# Shaping an antibody against an EthD domain

The binder covers a surface where helices meet a patch of β-strand, mixing aromatic side chains, small alanines and acidic groups. This surface belongs to a bacterial EthD domain-containing protein: MLKFMVVVYRRADLTPEQFRRHFEQVHGPLAKKLPGLRRYVQNYVGADSSRESPGWDAIVELYFDDRAAMEAAWESAEGAASDADLPEFADMARTTWSVVEEVGVLP

The starting antibody Fv is: VH: EVQLVQSGAEVKKPGASVKVSCKASGYTGIGTVIHWVRQAPGQGLEWIGGIKLIFEKPIYRRKFQGRVTMTADTSTSTVYMELSSLRSEDTAVYYCARQDLSKVGYWGQGTLVTVSS VL: DVQVTQSPSSLSASVGDRVTITCRSSQSVDPSDPFNSLSWYLHKPGKAPQLLIYEISKLESGVPDRFSGSGSGTDFTLTISSLQPEDFATYYCMQDDRHTLTFGQGTKVEIK

The predicted pose of the binder on its target:
């Protein structure tokens, strides 16, 4: 399994509600169609009155069988559609990604 | 803000190599490609190749296969094009250009490479 | 390999003229394929190429609406509805097929 993560920052001109609505209801349906995608999780900053904002607005987890599968997904028509939608809700200057090594410390 | 800043002009002798740099500042998308395009005096635009930044995966025009190497250093957001076995016909202005999705919209200022004996 | 041919190779025109440049590709552009597109560029000596039209007919931000693109299949057209003094330049069509770029040979638009 290969894990690809995106740290997503909200566009400055959107409220958290506008960001969440688009990401969940428009972007999510586009991105879940990526070929070879095994798991797709959107983690939003939760409501917590005891905490200040961490600065980022969502962390996305995408799972593929291997690097070849992940690369093919981003070169697909579904990958193009997902990538084209990202500027509709994300701060493209701050949003970043990486392949990560997942270590299960407690399975 | 996307900006492409290229290295300065080069003068080379036939048979040498040249390595041109292109520093891409600003956001880099998942599907971003940096292309190299040249224009020789009195000629049109000619695509040399491109490199998909996130995968560092180059694609070369067949004419240049074996003479061109494109690399990227993501830590400095810089792409390099090295052209070897230079000939007088390689005298041209070399441009880097950034493609995002279907749009090749950002271009460097150009680098003059002169190949003369 | 894809071949892209422009017509005419050059033309002379006056300010205010309607100018039409055509582009023919040996490979069809499928608008439903996001990795197959046709674009138009303006190029002046000493300057980098400037994108005018992408995806056959979409106007780039900041480009005047006197520029328009049309066509389908293998045949494409750039139209300048009313030529302005700053429009005297060389124009290129370019086909992108899976990040392989092919430029036409160029069309030089000169003042009459």
């Amino acid at each position: 399994m290969l894990k690809f993560m995106v740290v997503v920052y909200r566009r400055a001109d959107l409220t958290p509600e506008q960001f969440r609505r688009h990401f969940e209801q428009v972007h999510g349906p586009l991105a879940k169609k990526l070929p070879g995608l095994r798991r797709y999780v959107q983690n939003y900053v939760g409501a917590d009155s005891s905490r200040e904002s961490p600065g980022w607005d969502a962390i996305v987890e995408l799972y593929f069988d291997d690097r070849a599968a992940m690369e093919a997904a981003w070169e697909s028509a579904e990958g193009a559609a997902s990538d084209a939608d990202l500027p509709e809700f994300a701060d493209m200057a701050r949003t970043t990604w990486s392949v990560v090594e997942e270590v299960g410390v407690l399975p | 803000e996307v900006q492409l800043v290229q290295s300065g002009a080069e003068v080379k002798k036939p048979g040498a190599s040249v390595k041109v740099s292109c520093k891409a500042s600003g956001y880099t998308g998942i599907g971003t490609v940096i292309h190299w395009v040249r224009q020789a005096p009195g000629q049109g635009l000619e695509w040399i190749g491109g490199i998909k930044l996130i995968f560092e995966k180059p694609i070369y025009r067949r004419k240049f296969q074996g003479r061109v190497t494109m690399t990227a250093d993501t830590s400095t957001s810089t792409v390099y094009m090295e052209l070897s076995s230079l000939r007088s016909e390689d005298t041209a202005v070399y441009y880097c250009a950034r493609q995002d999705l279907s749009k090749v919209g950002y271009w460097g200022q150009g680098t003059l490479v002169t190949v003369s004996s | 390999d894809v071949q892209v041919t422009q017509s005419p190779s050059s033309l002379s025109a006056s300010v205010g003229d309607r100018v039409t440049i055509t582009c023919r590709s040996s490979q069809s552009v499928d608008p439903s394929d996001p990795f197959n597109s046709l674009s138009w560029y303006l190029h002046k000596p000493g300057k980098a190429p400037q994108l005018l039209i992408y995806e056959i007919s979409k106007l780039e931000s900041g480009v005047p609406d006197r520029f328009s693109g049309s066509g389908s299949g293998t045949d494409f057209t750039l139209t300048i509805s009313s030529l302005q003094p700053e429009d005297f330049a060389t124009y290129y069509c370019m086909q992108d097929d899976r990040h392989t770029l092919t430029f036409g040979q160029g069309t030089k638009v000169e003042i009459k």

All structures and outcomes here are computed predictions, with nothing measured in a laboratory. Binder residues carry H: (heavy) or L: (light), target residues have no prefix, and numbering is sequential along each chain.

Initially, H:I30 and H:I54 rest on strand residues F4 and W97, while H:F55, H:L101, L:P34 and L:F35 cover the helical side. Each design modifies the baseline, the best design so far.

## Design 1: H:L30, H:R57, H:A101

Changing I to L at position H:30, K to R at H:57 and L to A at H:101 is predicted to compromise binding. Leucine may fit F4, W74 and W97 less well, and alanine offers less surface to D83 and A84. No reliable pose emerges to test either idea.

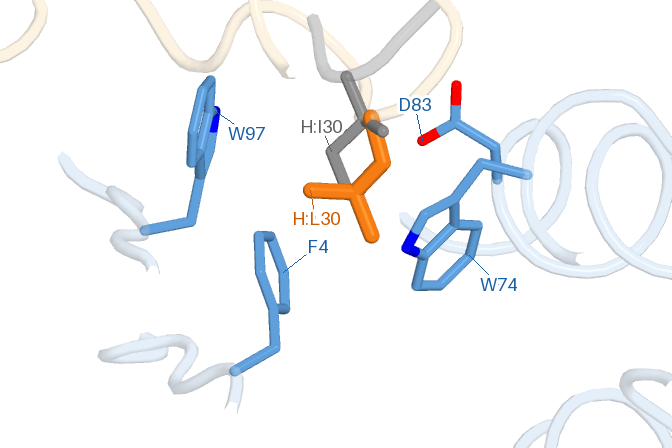
I to L at H:30 near F4, W74 and W97, with the old side chain gray, the new orange and target residues blue. The close-ups each come from a single predicted structure, whose polar contacts are dashed; the text follows the consensus of the predictions, so the two can differ.

## Design 2: H:F54, L:Y37

With I to F at position H:54 and S to Y at L:37, the predicted hold loosens. L:S37 has no stable target contact, while a ring at H:54 might crowd F4 and W97, although the variant's placement is uncertain.

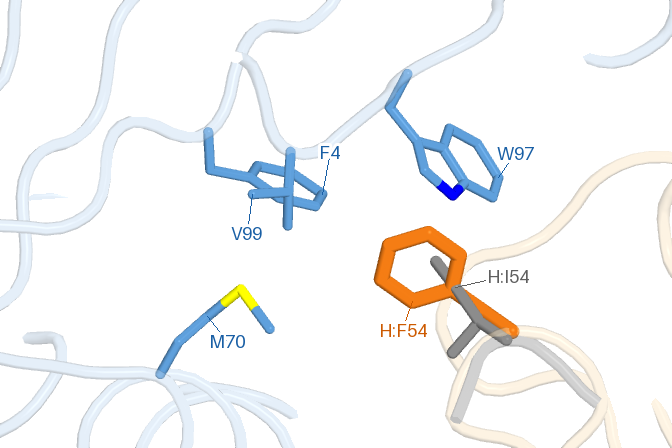
I to F at H:54 near F4, M70 and W97.

## Design 3: H:N52, H:W101, L:W34

Modelled binding with K to N at position H:52, L to W at H:101 and P to W at L:34 worsens. Asparagine cannot reproduce lysine's salt bridge to E75. The pose is unresolved, but the tryptophans may be too bulky beside A77, A80 and A84.

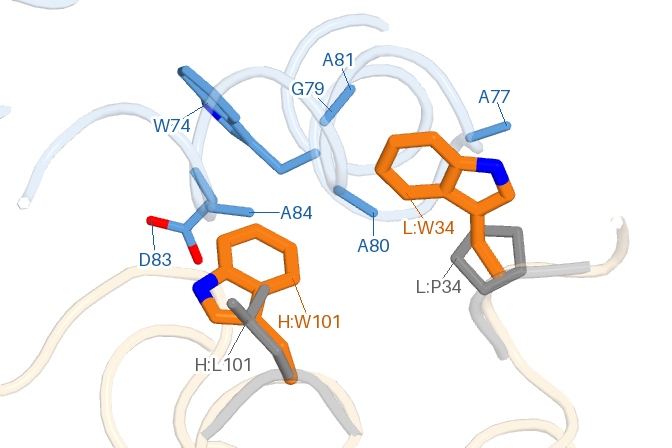
Tryptophans at H:101 and L:34, overlaid on the baseline pose near A77, A80 and A84.

## Design 4: H:K29, H:E55

Relative to the baseline, G to K at position H:29 with F to E at H:55 makes the predicted interaction weaker. H:F55 lies against M70, E71 and W74. Glutamate plausibly sacrifices that packing and repels E71, though no dependable structure confirms it.

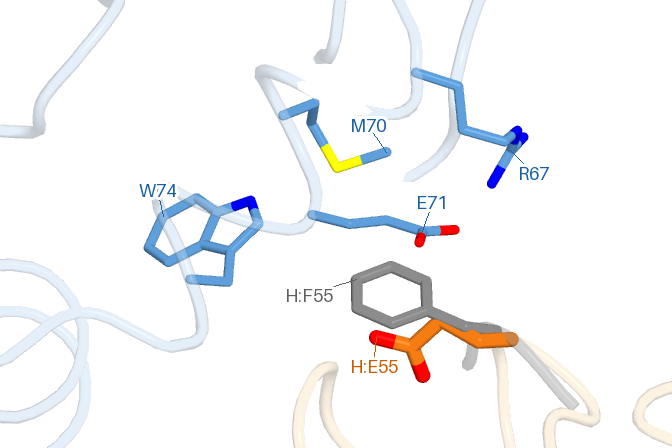
F to E at H:55, overlaid on the baseline pose near M70, E71 and W74.

## Design 5: H:M28, H:H55

In the predictions, T to M at position H:28 with F to H at H:55 appears to impair binding. H:T28 only grazes W97, so suspicion falls on histidine, a more polar partner for M70 and W74. The new contacts are uncertain.

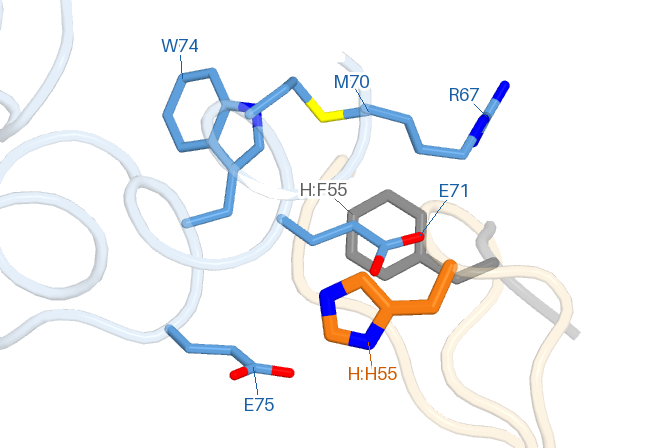
F to H at H:55 near M70, E71 and W74.

## Design 6: H:F54, L:S34, L:G35

With I to F at position H:54, P to S at L:34 and F to G at L:35, the modelled grip slackens. No clear pose results. CDR-L1 gives up side chains covering E75, S76, A77 and A80, and probably becomes floppier.

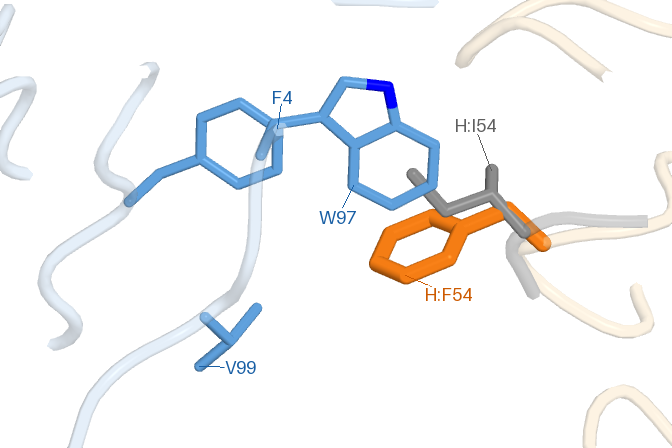
I to F at H:54 near F4, W97 and V99.

## Design 7: H:Y29, H:L31

Predicted binding with G to Y at position H:29 and G to L at H:31 improves greatly. These CDR-H1 glycines merely brush W97 and D83, respectively. Now tyrosine lies against D83, P87 and M92, and leucine meets E75.

The backbones of H:I30 and H:L31 both hydrogen-bond to D83, H:I30 reaches L86, and H:Y27 reaches A93. Replacing glycines likely fills empty space and steadies the loop, though the two contributions cannot be separated here. Both edits enter the baseline.

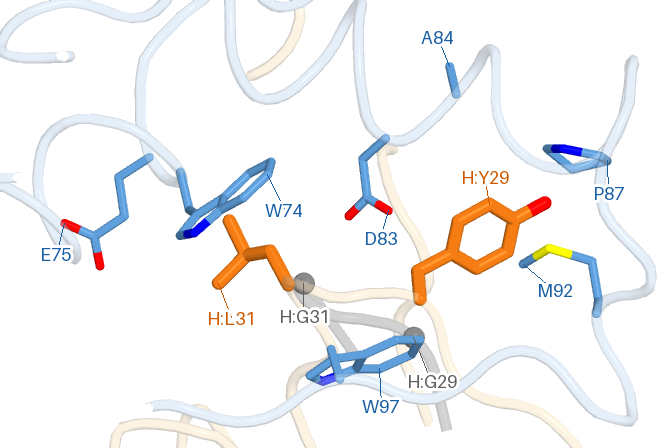
G to Y at H:29 and G to L at H:31 near E75, D83, P87 and M92.

## Design 8: H:F30, H:R31, H:R55

Against the new baseline, I to F at position H:30, L to R at H:31 and F to R at H:55 make the computed interaction far weaker. No trustworthy pose remains. The arginines may bury charge where nonpolar side chains sat, and phenylalanine may overfill the space by F4, W74 and W97.

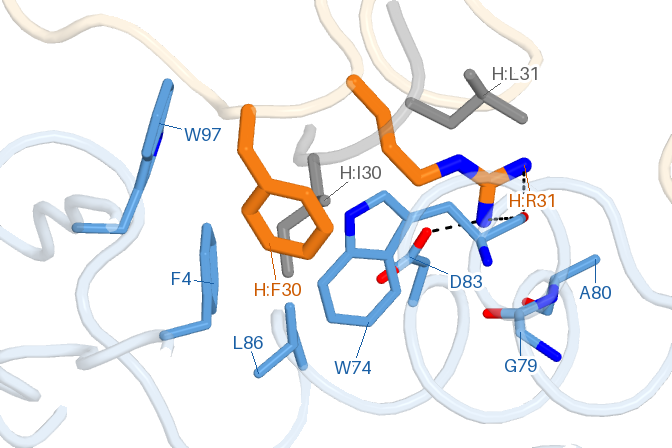
I to F at H:30 and L to R at H:31 near F4, W74 and D83.

## Design 9: H:G28, H:T54

Changing T to G at position H:28 and I to T at H:54 is predicted to boost binding. Threonine, β-branched like isoleucine, stays against F4 and W97 and adds a hydrogen bond to W97, a plausible source of the gain. H:28 still only skims M92 and W97, but glycine may let its loop settle: H:L31 gains W74 and A80 while H:I30 loses L86. Both edits are carried forward.

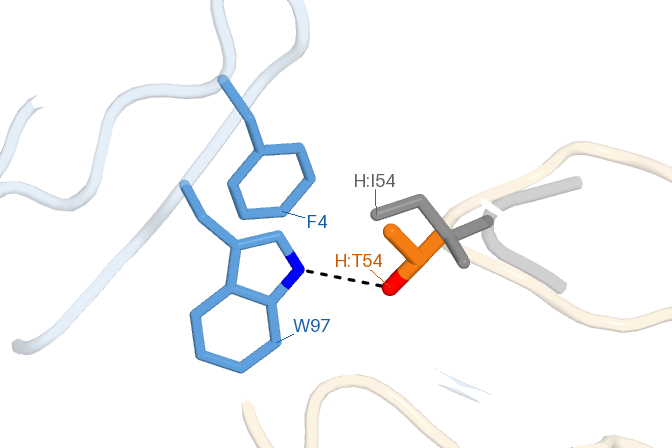
I to T at H:54 near F4 and W97.

## Design 10: L:A34, L:R35, L:Q98

With P to A at position L:34, F to R at L:35 and R to Q at L:98, the expected hold loosens. Alanine loses proline's contacts with A77 and A80. L:R35 keeps S76 and hydrogen-bonds to the E75 backbone, but also leaves A80. L:98 makes no lasting contact either way, so uncovering the alanines is the likelier cost.

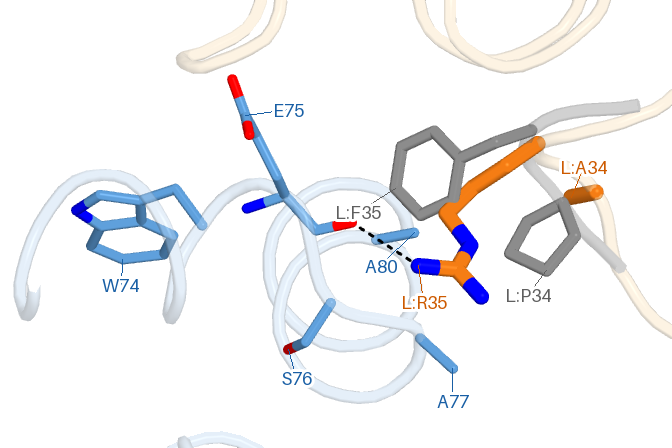
P to A at L:34 and F to R at L:35 near E75, S76, A77 and A80.

## Design 11: H:M29, H:F31, H:K55

Computed binding with Y to M at position H:29, L to F at H:31 and F to K at H:55 worsens sharply. The complex cannot be placed reliably. Removing the rings that face P87 and M70 may contribute, as may crowding W74 with a new one.

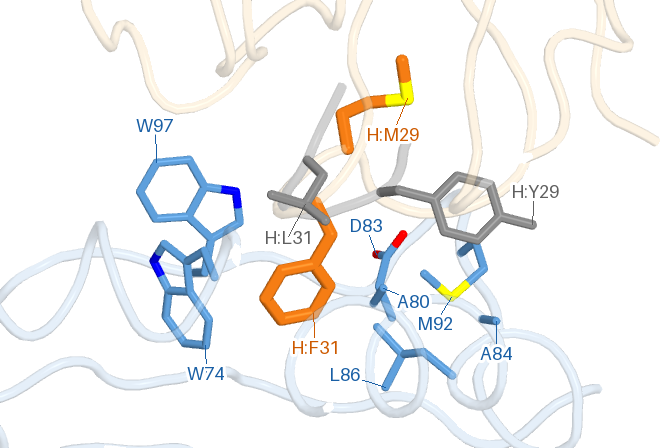
Y to M at H:29 and L to F at H:31 near W74, D83 and M92.

## Design 12: H:N31, H:F54, L:K98

Compared with the baseline, L to N at position H:31, T to F at H:54 and R to K at L:98 make the predicted interaction much weaker. Asparagine bonds to the W74 backbone but abandons E75 and A80. Phenylalanine reaches M70 but forfeits the W97 hydrogen bond, and H:I30 loses its bond to D83. The additions, including a salt bridge from H:K57 to E75, apparently cannot compensate.

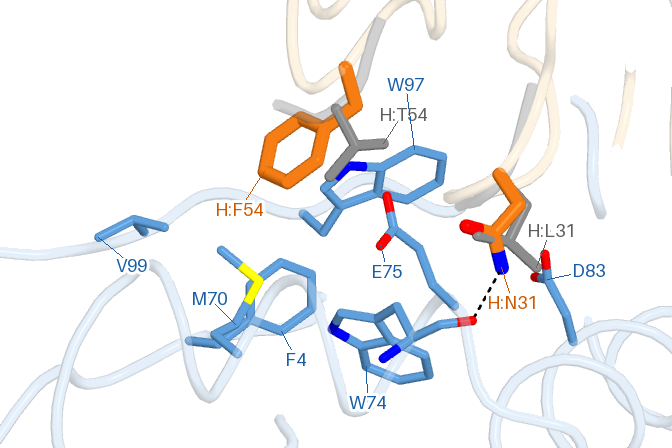
L to N at H:31 and T to F at H:54 near M70, W74, D83 and W97.

## Design 13: H:K99, L:F37, L:R100

As modelled, Q to K at position H:99, S to F at L:37 and T to R at L:100 appear to strengthen binding. None of these positions steadily touches the target, before or after, so their contacts do not explain the gain. The effect may be indirect, since L:H99 gains a hydrogen bond to E75 while H:L101 leaves D83. All three edits join the baseline.

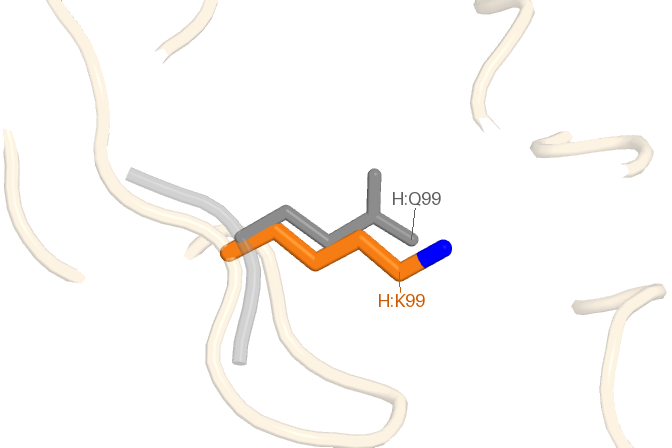
Q to K at H:99, with no target residue near enough to draw.

## Design 14: H:R29, L:N35

With Y to R at position H:29 and F to N at L:35, the predicted hold loosens markedly. Arginine retains D83 and P87 but misses M92, and asparagine gives up phenylalanine's packing. Each forms a hydrogen bond to the target backbone, yet H:L31 loses its bond to D83 and L:P34 slips off A80. Polar links seem poor substitutes for these rings.

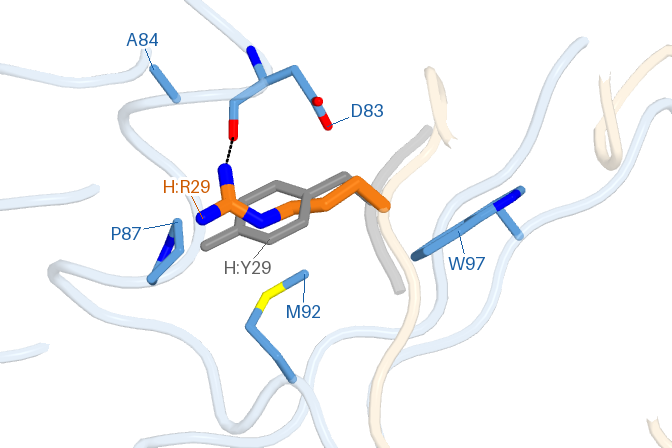
Y to R at H:29 near D83, P87 and M92.

## Design 15: H:I29, H:H52, H:I101

Expected binding with Y to I at position H:29, K to H at H:52 and L to I at H:101 worsens greatly. H:I29 touches D83 but falls short of P87 and M92, and the salt bridge from H:52 to E75 becomes a hydrogen bond. Either loss could matter, whereas H:101 keeps A84.

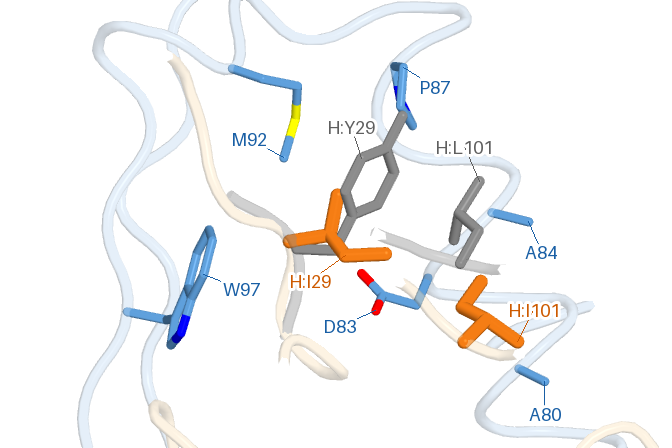
Y to I at H:29 and L to I at H:101 near D83, A84, P87 and M92.

## Design 16: H:F29, L:K98

Relative to the baseline, Y to F at position H:29 with R to K at L:98 leaves the predicted interaction about as strong. Phenylalanine preserves the contacts with D83, P87 and M92, suggesting that the ring matters more than the hydroxyl. L:98 loses only a glancing touch on E75. The baseline stays.

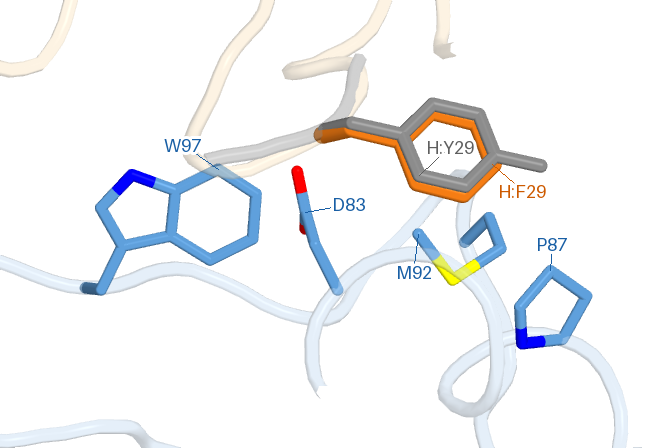
Y to F at H:29 near D83, P87 and M92.

## Design 17: H:V29, H:Y31

Changing Y to V at position H:29 and L to Y at H:31 is predicted to compromise binding severely. Valine is probably too short to span D83 to M92, and tyrosine may be too large beside W74 and A80. Without a settled pose, both explanations remain tentative.

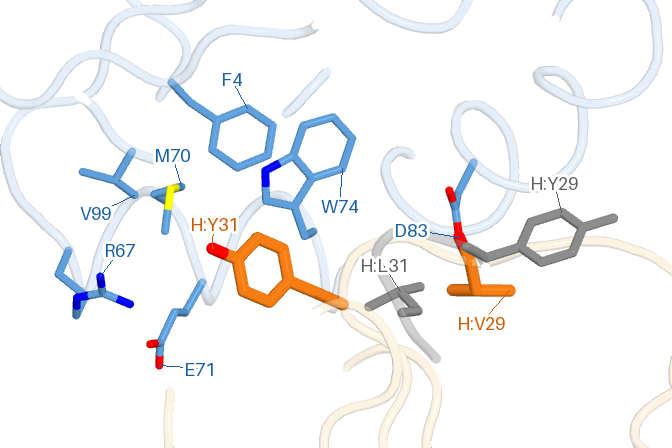
Y to V at H:29 and L to Y at H:31, shown with F4, M70, W74 and D83.

## The resulting antibody

Design 13 is the best overall, with far stronger predicted binding than the start. It combines the edits of designs 7, 9 and 13: VH: EVQLVQSGAEVKKPGASVKVSCKASGYGYILTVIHWVRQAPGQGLEWIGGIKLTFEKPIYRRKFQGRVTMTADTSTSTVYMELSSLRSEDTAVYYCARKDLSKVGYWGQGTLVTVSS VL: DVQVTQSPSSLSASVGDRVTITCRSSQSVDPSDPFNFLSWYLHKPGKAPQLLIYEISKLESGVPDRFSGSGSGTDFTLTISSLQPEDFATYYCMQDDRHRLTFGQGTKVEIK

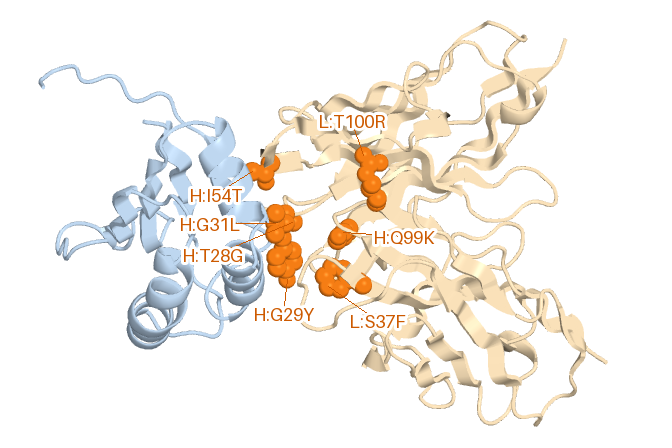
The final complex, with the target pale blue, the binder pale orange and side chains that differ from the start as orange spheres.

## What this target wants

The predictions favor an interface centered on CDR-H1: tyrosine or phenylalanine at H:29 against P87 and M92, isoleucine at H:30 among F4, W74 and W97, and leucine at H:31 beside W74 and A80, with backbone hydrogen bonds to D83.

In CDR-H2, they favor lysine at H:52 for E75, a small hydrogen-bonding threonine at H:54 for W97, and phenylalanine at H:55 over M70 and W74. The nonpolar rings of L:P34 and L:F35 cover the surface around A80.

They disfavor nonaromatic residues at H:29, aromatic or polar ones at H:31, phenylalanine at H:54, and polar or charged replacements at H:55 and L:35. Because every design combines edits, these preferences are inferences. Despite the target's acidic groups, the predictions favor adding hydrogen bonds where the nonpolar packing is preserved.